Interviewer: What is the target?

Designer: It is a DUF1320 domain-containing protein from Oscillospiraceae, possibly just one domain of it. The site is mostly helical and includes the start of the chain.

Interviewer: The target sequence is MSCWEVKDYLGELTDISAYKEEEILPLCRSCIKEIDSRLKPDADREDFRVIAAAAGLAYYKLALKKSSLESEPSITSFKAGDVSIEQDSKTVEDFLERAKDFYDKKSADIIPLCKDDSFAFNQIKVM

The starting binder, a 68-residue minibinder, is SIIKMIRRNYKKFIKKFRKLNKDFGFDLPIKEFKLAYKLGDDEIVEDFYKYVLKFAKKSGLEDFLKIN

Structure prediction before any mutation:
């Protein structure tokens, strides 16, 4: 499982062109390590469900980071000159809910591949 | 090791990756790979080779990536 594969999938889920590569690729690799730690030793790491779960985790972590940044400081530079502007707080909430929903579904898809107790108490840490 | 092979043959691999894009339509993110190489992100650089190898195997082009 390659972080470049996870990045490709993440780019299908959301526009990542605005992010620096030095942010995205380490995020994708971190998400791979987190998913891998939950897998049974003999699980196929090339199973597309595993790749999708890692991408979903990366997507959710991006949404959490966006939500944190846009709710705290006044980011007026993002409000100026944009043609398709909606309410930023509602748009961020919708983005976060979509990302969480996607990750929850993909996380459920890999349950058969995971260690029996790996989902007993999982928390997502924002990096 | 993969990273040592890549370092010894960096210019050759860049040419191979460009040719895979030009002649075989792989659409590889070579600029991003060069940045990762410059920054010394060895794990990300090794992951790129594995990523390219996966596409090459699917296309019957695995031998194209051999350095010999």
């Amino acid at each position: 499982m390659s972080c470049w594969e996870v990045k490709d999938y993440l780019g299908e889920l959301t526009d990542i062109s605005a992010y620096k590569e030095e942010e995205i690729l380490p995020l994708c690799r971190s998400c791979i390590k987190e998913i891998d730690s939950r897998l049974k030793p003999d699980a196929d790491r090339e199973d597309f469900r595993v790749i999708a779960a890692a991408a979903g985790l990366a997507y959710y972590k991006l949404a959490l980071k966006k939500s944190s940044l846009e709710s705290e400081p006044s980011i007026t530079s993002f409000k100026a000159g944009d043609v398709s502007i909606e309410q930023d707080s509602k748009t961020v909430e919708d983005f976060l809910e979509r990302a969480k929903d996607f990750y929850d579904k993909k996380s459920a898809d890999i349950i058969p591949l995971c260690k029996d107790d790996s989902f007993a108490f999982n928390q997502i840490k924002v990096m | 090791s993969i990273i040592k092979m890549i370092r010894r043959n960096y210019k050759k691999f860049i040419k191979k990756f460009r040719k895979l894009n030009k002649d075989f339509g792989f659409d590889l993110p070579i600029k991003e790979f060069k940045l990762a190489y410059k920054l010394g992100d060895d794990e990300i650089v090794e992951d790129f080779y594995k990523y390219v190898l996966k596409f090459a195997k699917k296309s019957g082009l695995e031998d194209f990536l051999k350095i010999n």

How do they meet?

Designer: The binder's third helix, second helix and a loop lie against the target's Trp4 and nearby charged residues. All structures and outcomes here are computed predictions, and none is confirmed by experiment.

Interviewer: Take Leu39Ile/Lys54Arg. The binder's Leu39 grazes the target's Glu22, while Lys54 forms salt bridges with Glu5 and Glu46. What happens?

Designer: The pair is computed to be unfavorable, so the starting binder remains the working design. No reliable pose emerges. Both substitutions preserve chemical character, so shape may matter, but either could be responsible.

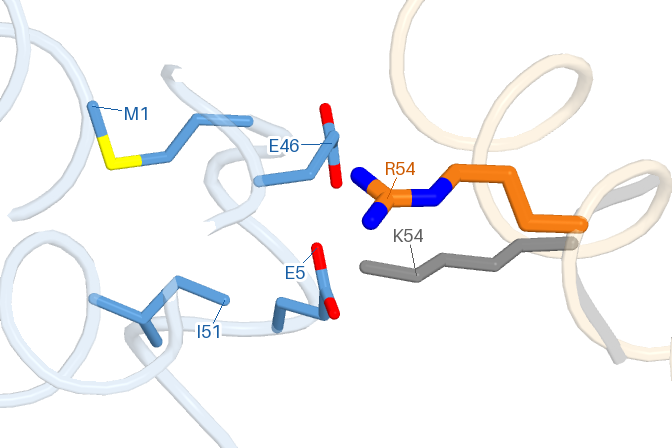
Lys54Arg, overlaid on the earlier pose near Glu5 and Glu46, with the old side chain gray, the new one orange and target residues blue. Only one of the repeated predictions is pictured each time, with dashes for its possible hydrogen bonds; the discussion ignores those that don't recur across predictions.

Interviewer: What about Asp47Trp? Asp47 hydrogen-bonds to the target's Ser2 and the backbone of Cys3, and pairs with Arg29.

Designer: That is computed to be strongly unfavorable, and the binder has no dependable placement. A bulky indole probably cannot replace a small carboxylate that accepts a backbone hydrogen bond and offsets a positive charge.

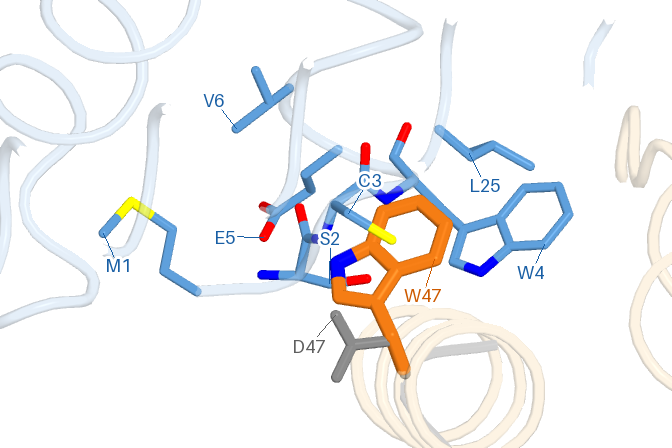
Asp47Trp, overlaid on the earlier pose beside the target's Ser2, Cys3 and Trp4.

Interviewer: And Phe48Val, where the phenyl ring rests on the target's Trp4?

Designer: It is computed to be unfavorable by a wide margin, with the pose left uncertain. Valine is hydrophobic too, but likely lacks the reach and flat face to cover the indole.

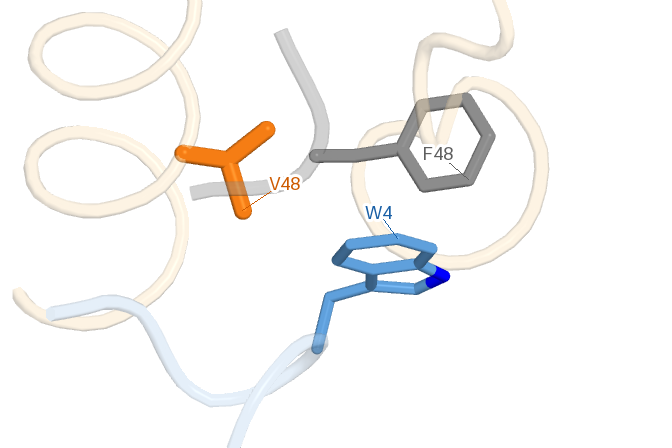
Phe48Val beside the target's Trp4.

Interviewer: In Met5Lys/Pro29Gly/Phe55Leu, only the loop residue Pro29 has a steady target contact, with Trp4. How does it fare?

Designer: This mutant is computed to be unfavorable and yields no trustworthy complex. Glycine may loosen the loop and remove a packing surface, though the other substitutions could disturb the binder's own fold.

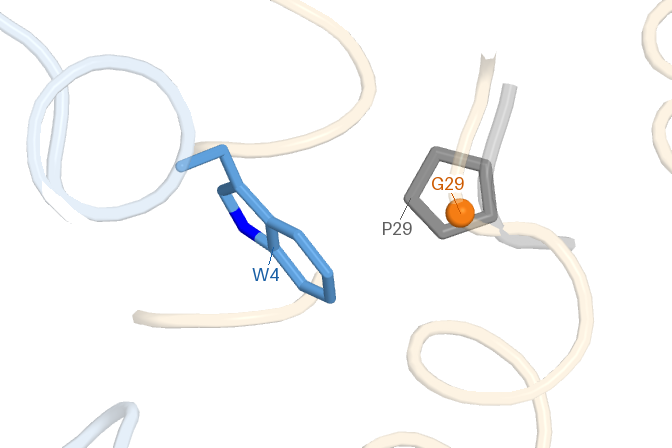
Pro29Gly near the target's Trp4.

Interviewer: The binder's Glu32, in helix two, lies against Trp4 and Glu21, close to the latter's negative charge. What does Glu32Asn do?

Designer: It is computed to be very unfavorable, and the docking becomes unclear. Removing the like charge is evidently not enough. Asparagine may offer too little nonpolar surface to Trp4.

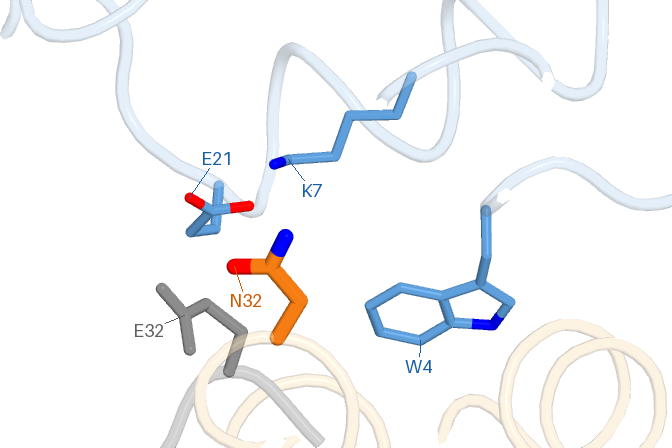
Glu32Asn with the target's Trp4, Lys7 and Glu21.

Interviewer: Consider Asp47Glu/Tyr51Ser/Lys54Asp, all in helix three. Besides the polar links of Asp47 and Lys54, this involves Tyr51, which packs against the target's Trp4, Glu5 and Asp8 and hydrogen-bonds to Asp8.

Designer: Together they are computed to be highly unfavorable, without a credible pose. Plausibly the longer acid fits poorly, serine leaves a gap, and Asp54 repels the target's glutamates, but their shares cannot be separated.

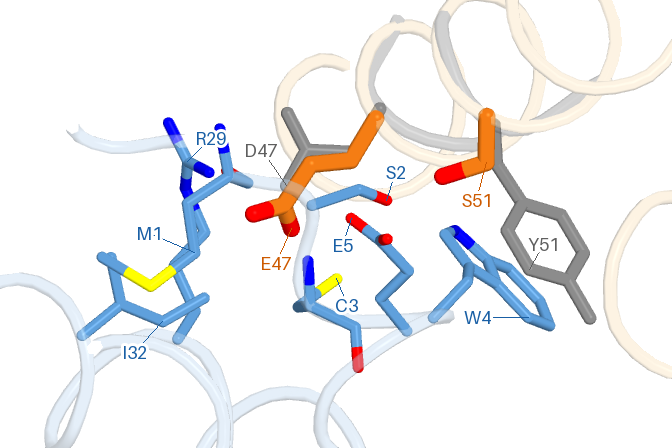
Tyr51Ser and Asp47Glu, overlaid on the earlier pose near the target's Ser2, Trp4, Glu5 and Arg29.

Interviewer: How about Glu32Arg/Asp47Trp/Tyr51Ile? The original residues touch the target's Glu21, Arg29 and Asp8, respectively, among others.

Designer: Those are computed to be sharply unfavorable, and no placement is convincing. Asp47Trp has a large cost alone, so this says little about whether arginine could pair with Glu21.

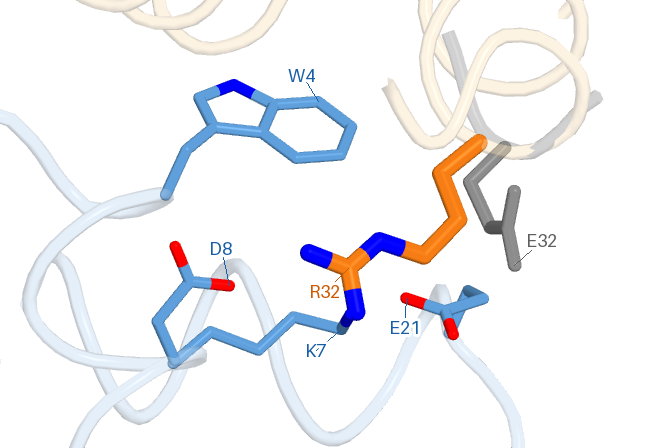
Glu32Arg, overlaid on the earlier pose among the target's Trp4, Lys7, Asp8 and Glu21.

Interviewer: And Tyr51Asp alone, replacing the ring that meets Trp4, Glu5 and Asp8?

Designer: Its effect is computed to be heavily unfavorable, with no settled pose. Losing the ring and hydroxyl likely costs both packing and a hydrogen bond, and the new acid would face two target acids.

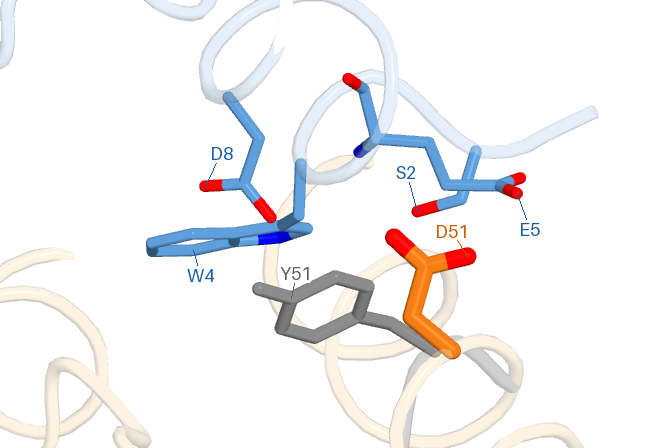
Tyr51Asp, overlaid on the earlier pose by the target's Trp4, Glu5 and Asp8.

Interviewer: Glu32Asp shortens the side chain lying on Trp4 and Glu21. What follows?

Designer: The shorter acid is computed to be unfavorable, though less so than asparagine. Its pose is unresolved. It presumably gives up packing while keeping the like charge, but the contacts don't explain why asparagine does worse.

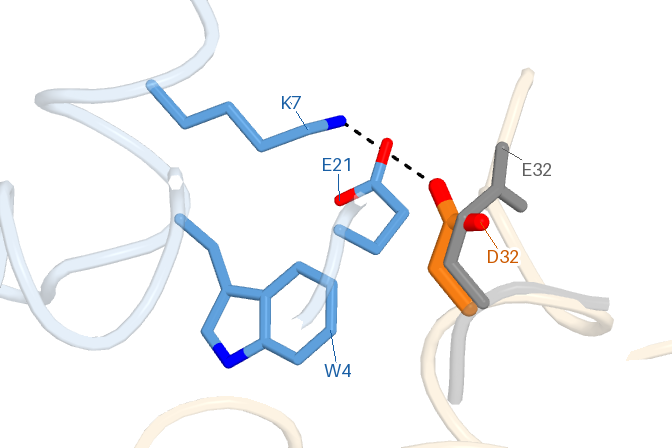
Glu32Asp near the target's Trp4, Lys7 and Glu21.

Interviewer: Lys4Arg/Glu32Lys/Tyr37Leu reverses that charge beside Glu21 and changes two binder residues with no stable target contact. The result?

Designer: The combination is computed to be unfavorable, again without a reliable complex. Lysine might attract Glu21, but any benefit could be outweighed by poor fit or by the accompanying substitutions.

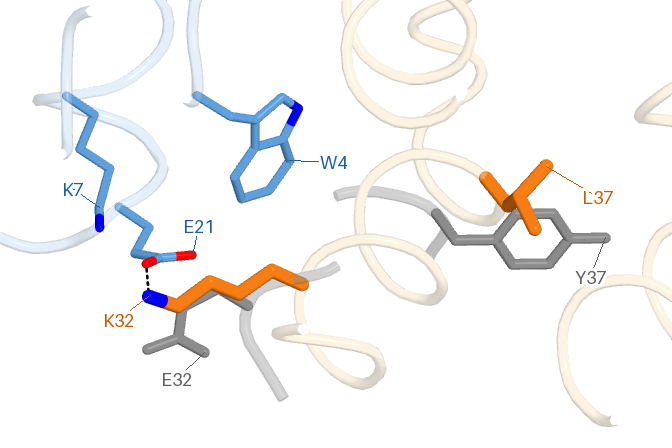
Glu32Lys and Tyr37Leu, shown with the target's Trp4, Lys7 and Glu21.

Interviewer: What of Glu32Thr/Asp41Asn/Ser59Ala? Glu32 meets Trp4 and Glu21, while the loop's Asp41 and helix three's Ser59 make no lasting target contact.

Designer: This set is computed to be favorable and becomes the working design. Thr32 packs against both target residues and hydrogen-bonds to Glu21. Asn41 and Ala59 stay clear of the target, and the binder's Glu43 loses its salt bridge to Arg29. Threonine may suit the spot by combining a hydroxyl donor with a methyl group for packing, although the gain belongs to the three substitutions together.

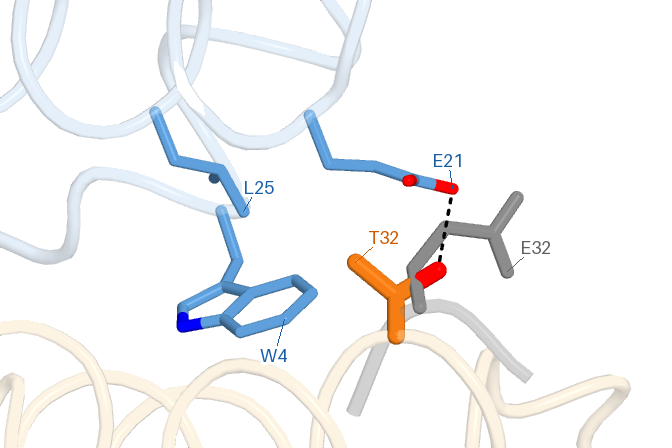
Glu32Thr with the target's Trp4, Glu21 and Leu25.

Interviewer: On that background, take Asp47Glu/Phe48Leu/Tyr51Ser. Asp47 engages the target's Ser2, Cys3 and Arg29, and both rings touch Trp4.

Designer: The mutant is computed to be severely unfavorable, and its position on the target is uncertain. Removing both rings probably uncovers Trp4, though the longer acid may contribute.

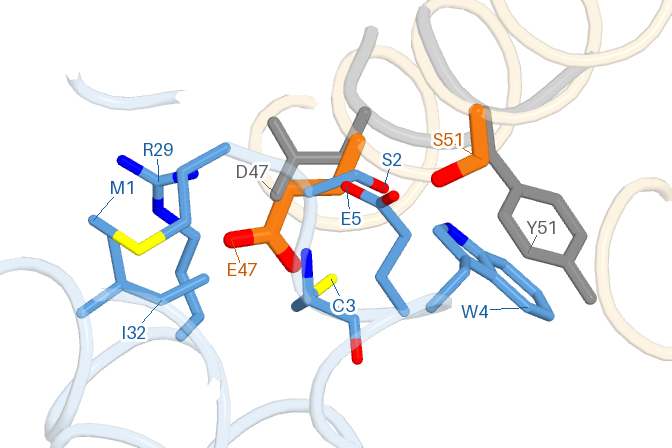
Asp47Glu and Tyr51Ser, overlaid on the earlier pose around the target's Ser2, Cys3, Trp4 and Arg29.

Interviewer: The binder's Glu43 now leans on the target's Arg29 and forms a salt bridge with Lys33. What about Glu43Tyr?

Designer: Tyrosine there is computed to be strongly unfavorable, giving no dependable pose. That basic patch likely needs a negative partner, which a neutral ring cannot supply.

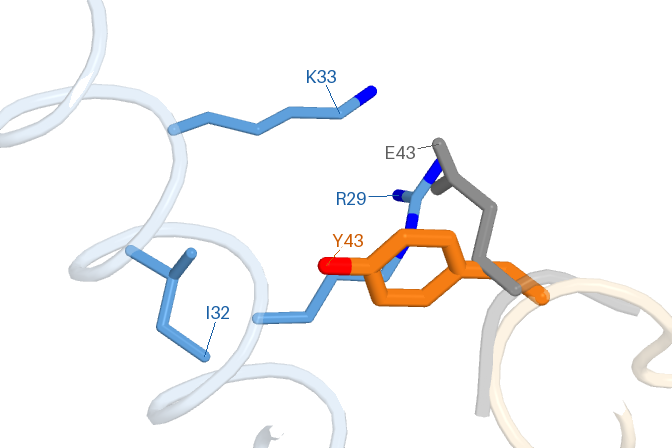
Glu43Tyr by the target's Arg29, Ile32 and Lys33.

Interviewer: Phe24Tyr/Leu35Lys changes residues in helices one and two, neither in steady contact with the target. How does that go?

Designer: The pair is computed to be favorable, and both join the working design. Lys35 packs against the target's Glu22 and forms a salt bridge with it, while Tyr24 makes no steady contact. The new charge pair is the likelier cause, but neither substitution appears alone.

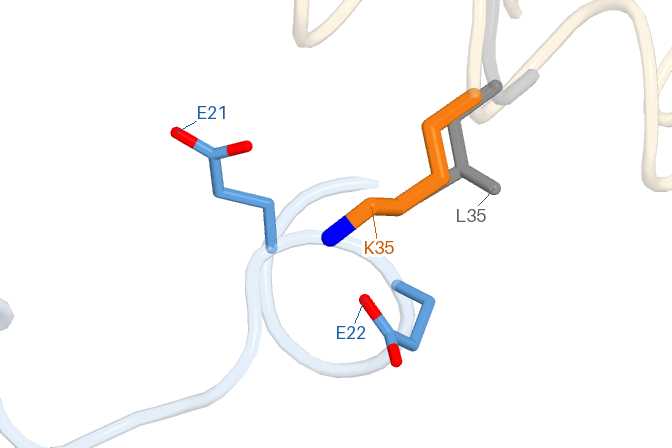
Leu35Lys near the target's Glu21 and Glu22.

Interviewer: And Ala36Phe? That helix two alanine has no consistent target contact either.

Designer: It is computed to be favorable and is carried forward. Phe36 lies against the target's Glu21, Glu22, Leu25 and Pro26. The ring probably covers nonpolar surface beyond alanine's reach, including the carbon stems of the glutamates.

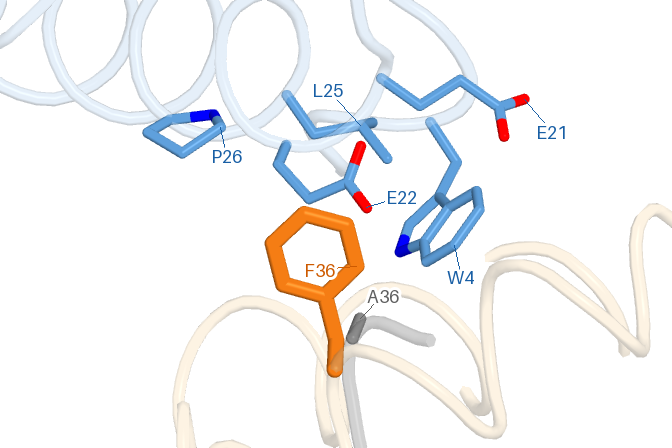
Ala36Phe among the target's Glu21, Glu22, Leu25 and Pro26.

Interviewer: What about Phe36Leu/Phe48Glu, replacing that ring and the one on Trp4?

Designer: This is computed to be very unfavorable, with no credible placement, so the working design stays. Leucine may cover less surface, and glutamate would put a charge against the indole. The earlier valine result makes position 48 a suspect, leaving leucine's own effect unknown.

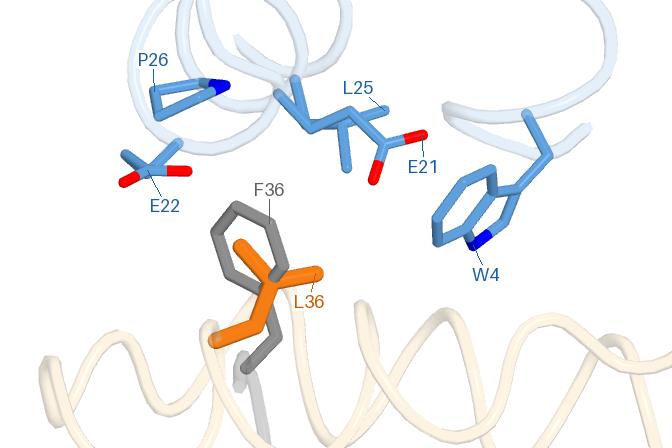
Phe36Leu with the target's Trp4, Glu21, Glu22, Leu25 and Pro26.

Interviewer: Which design is best overall?

Designer: The one carrying Phe24Tyr/Glu32Thr/Leu35Lys/Ala36Phe/Asp41Asn/Ser59Ala. It is computed to be far more favorable than the start, with a confidently predicted interface.

Its sequence is SIIKMIRRNYKKFIKKFRKLNKDYGFDLPIKTFKKFYKLGNDEIVEDFYKYVLKFAKKAGLEDFLKIN

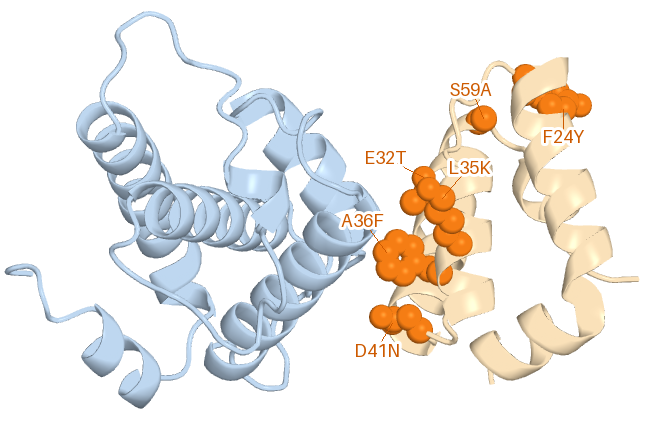
The final complex, with the target pale blue, the binder pale orange and the substituted side chains as orange spheres.

Interviewer: So what does this target want from a binder?

Designer: The predictions favor enclosing the target's Trp4, with aromatic rings at binder positions 48 and 51 and with Pro29 and Ile44 alongside, although Ile44 is never varied. They favor another ring at 36, over the target's Leu25 and Pro26.

Around that core, they favor matched polar partners: Asp47 for the target's Ser2, Cys3 and Arg29, an acid at 43 for Lys33, and Tyr51's hydroxyl for Asp8. Thr32 facing Glu21, Lys35 facing Glu22, and Lys54 between Glu5 and Glu46 also fit, though their evidence comes from combined substitutions.

They argue against shrinking or charging the rings around Trp4, replacing the acids at 43 and 47 with bulky aromatics, and putting asparagine or aspartate at 32.